# Designing a minibinder against a DUF7674 family protein

A phenylalanine on one of the target's helices sits at the heart of this site, with hydrophobic neighbors around it and polar residues along the rim. The target is a DUF7674 family protein from Sphingobacterium, and its partner is a helical minibinder of 79 residues.

Target sequence: MKEEFLDEDYRDSITFQMGRFKRFIQQAIAKNDLNAFDVMVDFLTKNLPLVDKRVQNAVYLSFLGKLDFSENPDLKKRLGQHLGEAYTDIENYNNSPRNNRGTE

Starting binder: QSASARRAYRMHIIMAYLMFLAQRIIRGETEGMTEEELERELLEEAKRTILEQFGEEAEEVVEGFTEEELEEELAEAAA

Computed backbone of the complex, before any changes:
Amino acid sequence: MKEEFLDEDYRDSITFQMGRFKRFIQQAIAKNDLNAFDVMVDFLTKNLPLVDKRVQNAVYLSFLGKLDFSENPDLKKRLGQHLGEAYTDIENYNNSPRNNRGTE
Amino acid sequence: QSASARRAYRMHIIMAYLMFLAQRIIRGETEGMTEEELERELLEEAKRTILEQFGEEAEEVVEGFTEEELEEELAEAAA
Repeated sequence: MKEEFLDEDYRDSITFQMGRFKRFIQQAIAKNDLNAFDVMVDFLTKNLPLVDKRVQNAVYLSFLGKLDFSENPDLKKRLGQHLGEAYTDIENYNNSPRNNRGTE
Repeated sequence: QSASARRAYRMHIIMAYLMFLAQRIIRGETEGMTEEELERELLEEAKRTILEQFGEEAEEVVEGFTEEELEEELAEAAA
């Protein structure tokens, strides 16, 4: 374990663990587990402003934007205004011809 | 206090840890630290953050979450 944090593969490990977190929340969406989902909403709302934009973008693109609400669309409304707008922006970006949102 | 709520708080401690780790890496703020020192500092920051945000509901989970448990969670990625 301890050697993993000095390994050049930290970025790959972080991305993999975000996928695990996404699967956890995706299961909560499928089960309509409001407690787990609302904890996630509160967590992101409070903590995303505390980190640099590149970390924010990683969470948006690798986690938030990957969530599928088709099984319980009402949960999408529980994201609130800020996260809901971010989710919609990612949907639009993913459905658009190549937009380079990584510039500046 | 449900098992679902406790699992949720554990996952969020881990996520906070990963976000803070990513930030340290991007800022180049890991130099001069051993891996153990970095892990300990970031886990404590993650635990404090979750406790501050969720209070008494998260307290039992936060108090019980150890470095060993973090390492097990990070290693238990599903194949």

All structures and binding effects here are model predictions, so experiments might show something different.

## 1. Ala16Ile and Glu35Gln

Binder Ala16, in helix 1, rests against target Phe43, while binder Glu35, in helix 2, grazes target Glu4 and Phe5. With Ala16Ile and Glu35Gln, predicted association deteriorates sharply. Isoleucine also reaches target Asn47 and glutamine makes no lasting contact, while binder Phe54 loses target Phe43. The branched isoleucine may crowd this spot.

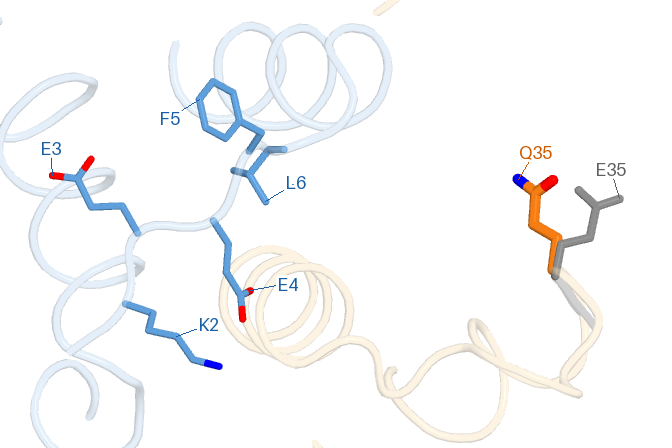
Glu35Gln near target Glu4 and Phe5, with the old side chain gray, the new one orange and target residues blue. The close-ups each come from a single predicted structure, whose polar contacts are dashed; only those that persist from model to model count as bonds in the text.

## 2. Arg27Glu and Gln53Thr

Binder Arg27 forms a salt bridge with target Asp52; binder Gln53, in helix 2, touches target Lys46 and hydrogen-bonds to Asn47. Arg27Glu and Gln53Thr render the modelled binder far less sticky. Threonine keeps only the hydrogen bond, and the salt bridge disappears. Placing an acid near an aspartate probably contributes.

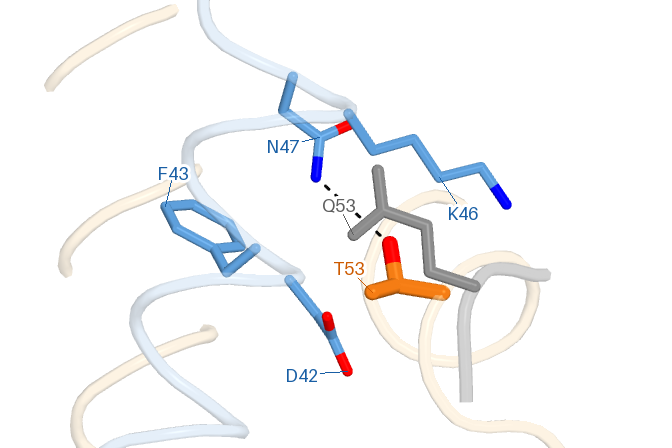
Gln53Thr beside target Lys46 and Asn47.

## 3. His12Phe and Ala16Thr

Binder His12 lies among target Phe21, Val39, Met40 and Phe43, sharing the last with binder Ala16. The model suggests that His12Phe and Ala16Thr leave affinity about where it was, and neither is kept. The new ring retains all but target Phe21, and threonine hydrogen-bonds to target Asn47. Gains and losses may cancel.

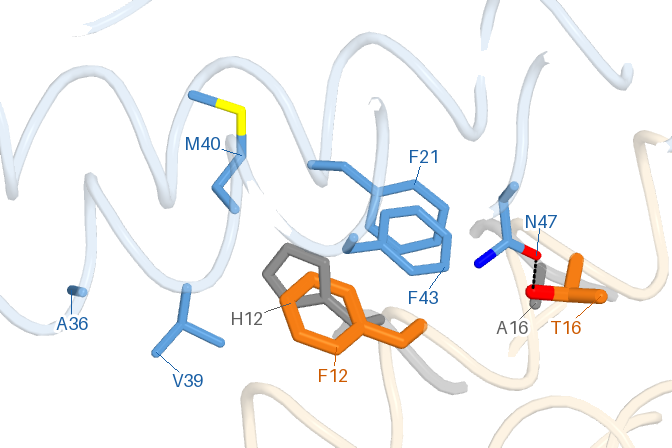
His12Phe and Ala16Thr among target Val39, Met40, Phe43 and Asn47.

## 4. Ala8Arg and Tyr9His

In helix 1, binder Ala8 and Tyr9 touch target Phe24 and Val39, respectively. After Ala8Arg and Tyr9His, the binder is predicted to bind much more loosely. It cannot be placed reliably, so its contacts are unknown. A long, charged arginine plausibly fits poorly where a methyl group meets an aromatic ring.

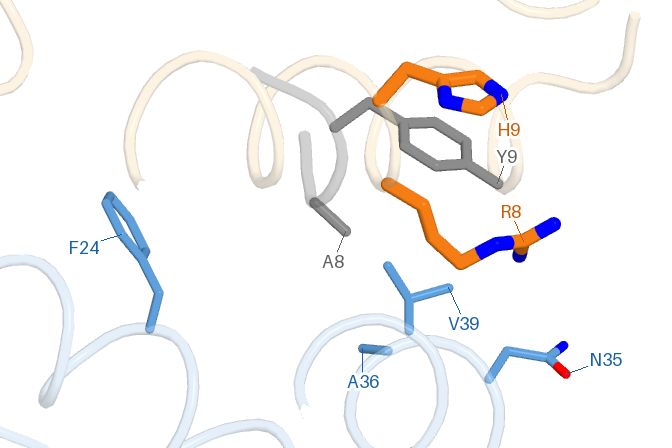
Ala8Arg and Tyr9His near target Phe24 and Val39.

## 5. Ala16Ser and Phe54Asn

Binder Ala16 and Phe54 both meet target Phe43, and the binder's ring also covers target Val39 and Asp42. For Ala16Ser with Phe54Asn, the computed verdict is strongly detrimental. Serine only brushes target Phe43 and Asn47, and asparagine hardly reaches Asp42. These small polar groups probably leave the hydrophobic patch poorly covered.

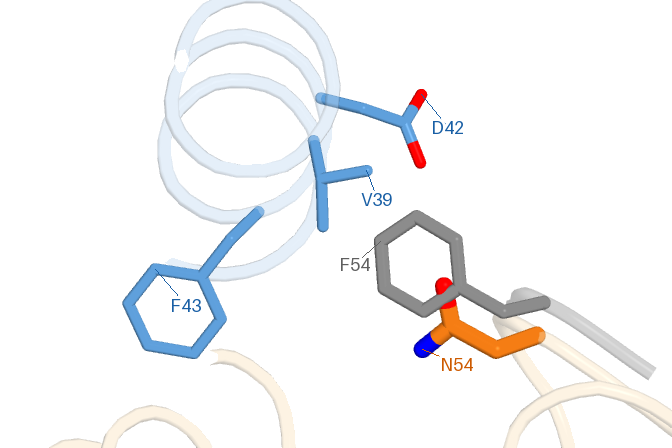
Phe54Asn opposite target Val39, Asp42 and Phe43.

## 6. Arg7Lys and Arg27Glu

Binder Arg7 leans on target Phe24, and binder Arg27 pairs with target Asp52. With Arg7Lys and Arg27Glu, expected affinity falls far below that of the best design so far. Lysine preserves the ring contact, but the salt bridge goes again. Suspicion falls on Arg27Glu, although neither mutant carrying it isolates it.

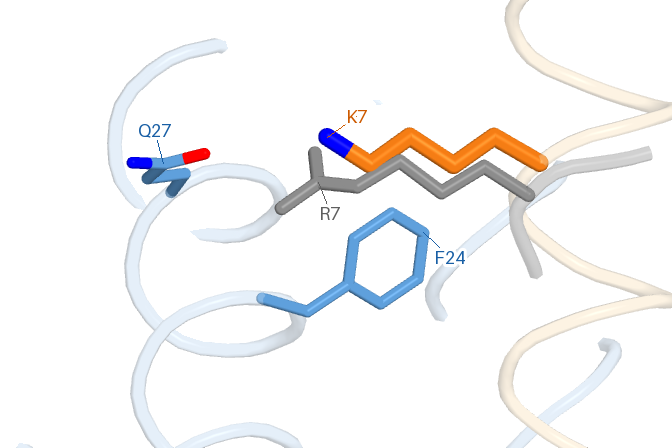
Arg7Lys beside target Phe24 and Gln27.

## 7. Met11Leu and Glu57Asp

Binder Met11 nestles against target Arg20, Phe21 and Phe24; binder Glu57, in helix 3, has no stable target partner. With Met11Leu and Glu57Asp, modelled association weakens greatly. The binder shifts, leaving leucine against target Phe24 and Val39. A branched side chain may follow this aromatic surface less well than flexible methionine.

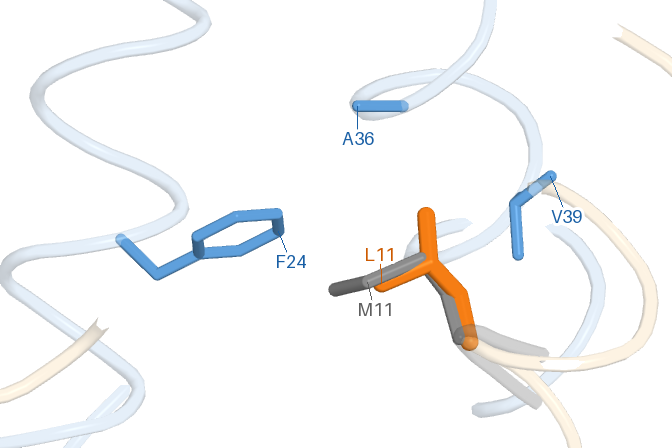
Met11Leu near target Phe24, Ala36 and Val39, with the old binder laid onto the new pose.

## 8. Ile50Arg and Phe54Lys

From helix 2, binder Ile50 and Phe54 close over target Phe43. Ile50Arg and Phe54Lys make the binder far less sticky in the prediction. No trustworthy arrangement of the complex emerges. Burying two positive charges against a hydrophobic patch would be costly, which may be the reason.

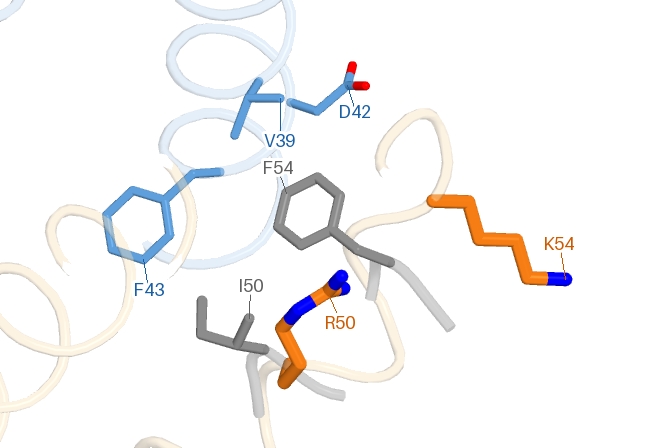
Ile50Arg and Phe54Lys near target Val39, Asp42 and Phe43, with the mutant laid onto the earlier pose.

## 9. Ile25Glu and Glu73Phe

Binder Ile25 touches target Tyr10; binder Glu73, in helix 4, holds target Arg20 through a salt bridge and a backbone hydrogen bond. The model suggests that Ile25Glu and Glu73Phe leave affinity higher than before, so this mutant replaces the start as the best design so far.

Phenylalanine keeps the backbone bond and lies against the arginine, while glutamate skims target Phe5 and Tyr10. Binder Ile14 and Leu18 both gain target Phe21. Aromatic rings suit arginine's flat, charged group, so added packing may outweigh the lost salt bridge, though neither change earns sole credit.

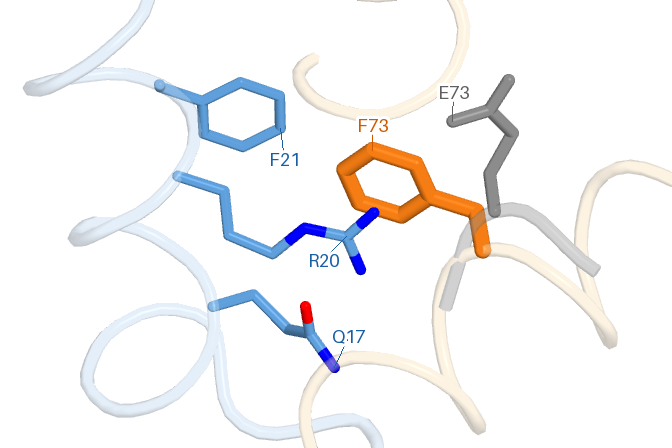
Glu73Phe beside target Gln17, Arg20 and Phe21.

## 10. Arg7Leu and Phe73Trp

Binder Arg7 meets target Phe24, and binder Phe73 meets target Arg20. After Arg7Leu and Phe73Trp, binding is expected to be looser. Both contacts survive and tryptophan adds target Gln17, but binder Ile14 and Leu18 lose target Phe21. The larger ring may disturb neighboring packing.

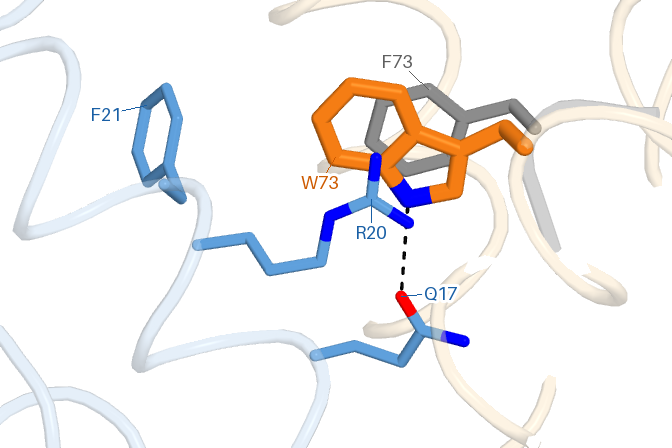
Phe73Trp beside target Gln17, Arg20 and Phe21.

## 11. Glu25Asn and Ile26Met

Late in helix 1, binder Glu25 skims target Phe5 and Tyr10, and binder Ile26 contacts target Phe5 and Arg54. The predicted effect of Glu25Asn with Ile26Met is detrimental. Asparagine finds no steady partner, and methionine meets target Arg54 and Val55. The binder moves and its Arg7 and Ala8 leave target Phe24, so the cost may arise at the helix's other end.

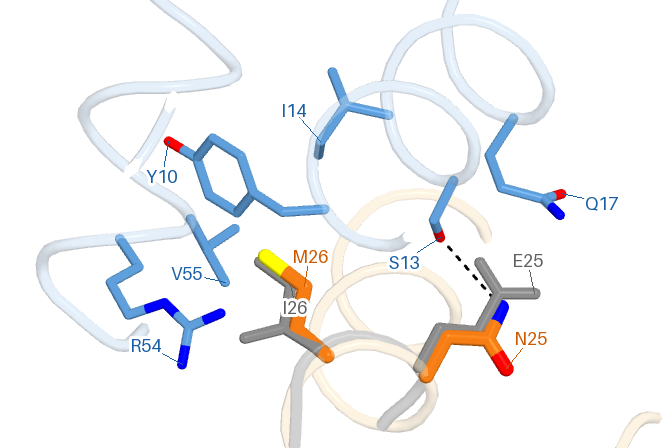
Glu25Asn and Ile26Met near target Tyr10, Arg54 and Val55, with the old binder laid onto the new pose.

## 12. Ile14Val and Met15Leu

Midway along helix 1, binder Ile14 touches target Phe21, and binder Met15 reaches target Met18, Phe21, Phe43 and Phe63. With Ile14Val and Met15Leu, computed affinity rises above that of the best design so far, and both changes are carried forward. Valine retains target Phe21, and leucine retains Phe21 and Phe43, while binder Met19 regains target Val59. More compact side chains may seat the helix better, but their contributions cannot be separated.

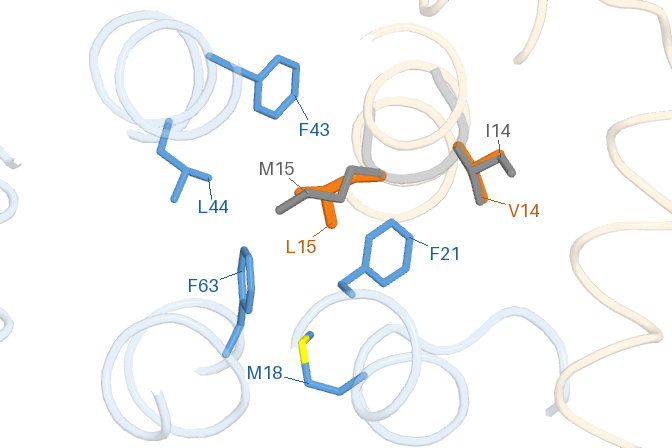
Ile14Val and Met15Leu among target Met18, Phe21, Phe43 and Phe63.

## 13. Met11Leu and Gln53Asn

Binder Met11 now touches target Phe21 and Phe24. Binder Gln53 contacts target Lys46 and hydrogen-bonds to Asn47 and the Asp42 backbone. With Met11Leu and Gln53Asn, predicted association deteriorates steeply. Leucine keeps both rings, but asparagine loses both hydrogen bonds, perhaps because it is one carbon shorter.

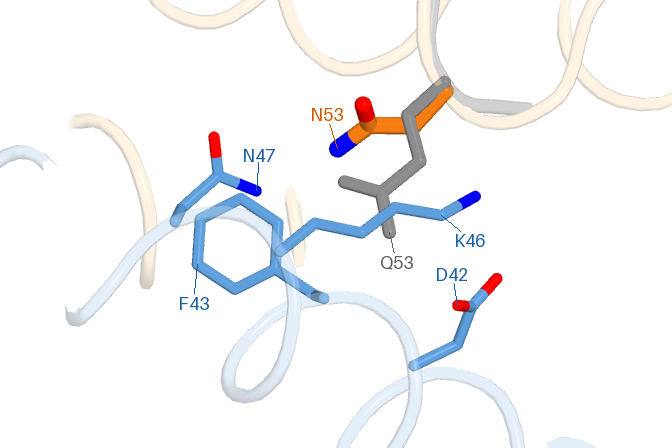
Gln53Asn near target Asp42, Lys46 and Asn47.

## 14. Gln53Asn and Ala77Met

Binder Gln53 spans target Asp42, Lys46 and Asn47; binder Ala77, in helix 4, lightly brushes target Phe16, Gln17 and Arg20. Gln53Asn and Ala77Met render the modelled binder much less sticky. This time asparagine holds target Lys46 and Asn47, but still misses Asp42. Methionine reaches target Gln17, Arg20, Phe21 and Phe24, while binder Val14 and Leu18 lose contacts. It may be competing with helix 1 for space.

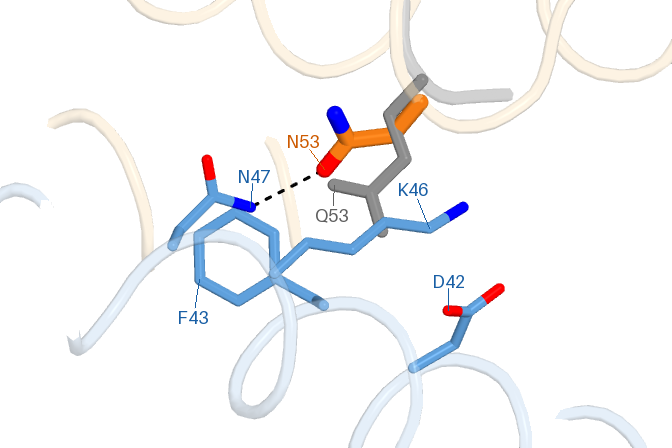
Gln53Asn alongside target Asp42, Phe43, Lys46 and Asn47.

## 15. Met11Leu and Ala77Met

Binder Met11 lies on target Phe21 and Phe24, and binder Ala77 sits loosely by target Arg20. The model suggests that Met11Leu and Ala77Met leave affinity far lower. The binder shifts: leucine trades target Phe21 for Ala36 and Val39, and methionine meets target Phe24. Either change could be unseating helix 1.

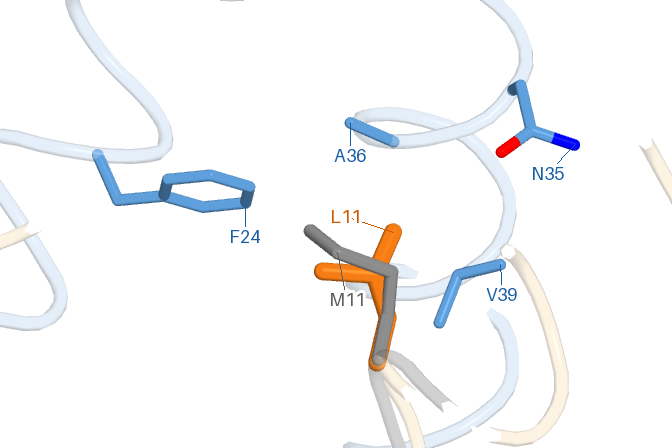
Met11Leu near target Phe24, Ala36 and Val39, with the old binder laid onto the new pose.

## 16. Gly64Glu and Ala77Met

Binder Gly64, in helix 3, makes no lasting target contact, and binder Ala77 makes only glancing ones. After Gly64Glu and Ala77Met, the binder is predicted to bind far more loosely. Glutamate finds no partner, while methionine presses on target Arg20 and Phe21 in a shifted pose. Bulk at binder position 77 is again a suspect, though replacing glycine could also strain the fold.

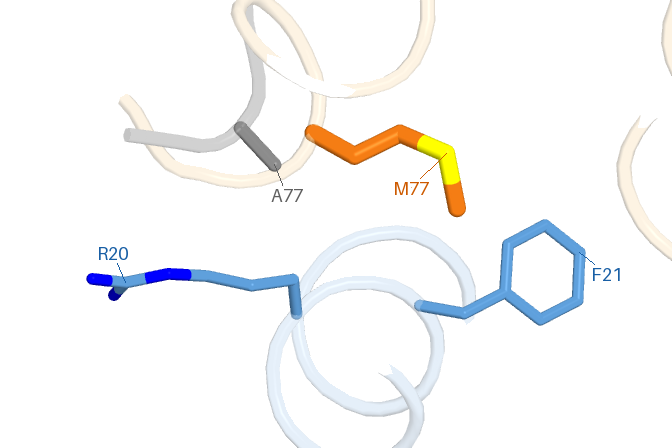
Ala77Met near target Arg20 and Phe21, with the old binder laid onto the new pose.

## 17. His12Ala and Leu74Glu

Binder His12 covers target Val39, Met40 and Phe43; binder Leu74 touches target Arg11 and Gln17, hydrogen-bonding to the latter through its backbone. For His12Ala with Leu74Glu, the computed verdict is unfavorable. The pose changes, alanine scarcely reaches target Val39, and glutamate has no stable contact. Lost packing at either position is a plausible cause.

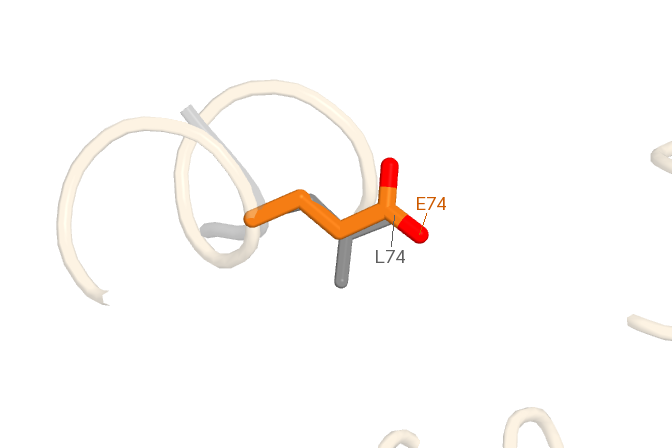
Leu74Glu, with the old binder laid onto the new pose and no target residue near enough to draw.

## What this target wants from a binder

The best design overall carries Ile14Val, Met15Leu, Ile25Glu and Glu73Phe. It is predicted to bind far better than the start, and its interface is modelled with confidence.

Final binder: QSASARRAYRMHIVLAYLMFLAQREIRGETEGMTEEELERELLEEAKRTILEQFGEEAEEVVEGFTEEELEEFLAEAAA

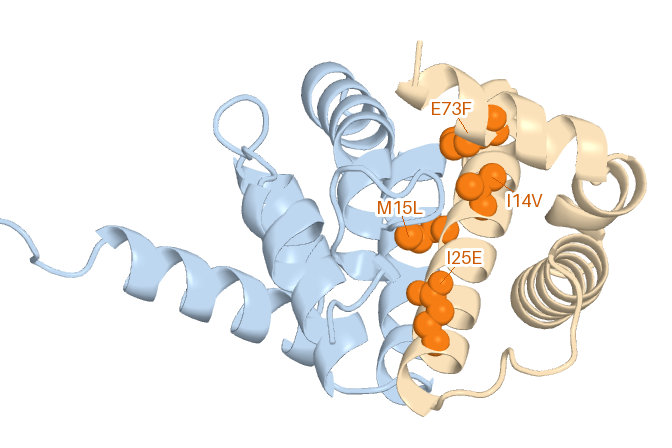
The final complex, with the target pale blue, the binder pale orange and side chains that differ from the start as orange spheres.

The predictions favor a largely hydrophobic helix laid across target Phe21, Phe24, Val39 and Phe43. On the binder, that means small residues at positions 8 and 16, methionine at 11 and 19, a ring at 12, and compact aliphatic groups at 14 and 15. Nonpolar binder Ile50 and Phe54 complete the cover over target Phe43.

At the rim, the predictions favor binder Gln53 for its hydrogen-bonding reach, Phe73 against target Arg20, and leucine at 74 against target Gln17. In the final model, binder Glu25 hydrogen-bonds to target Tyr10 and the Phe5 backbone. Binder Arg27 seems preferable to glutamate, although its salt bridge is absent from that model.

Because every mutant pairs two changes, these preferences remain inferences. The predictions argue against charged or small polar groups replacing the hydrophobic cover from helix 2, against bulk at binder positions 8, 16 and 77, and against leucine at 11 or a shorter side chain at 53.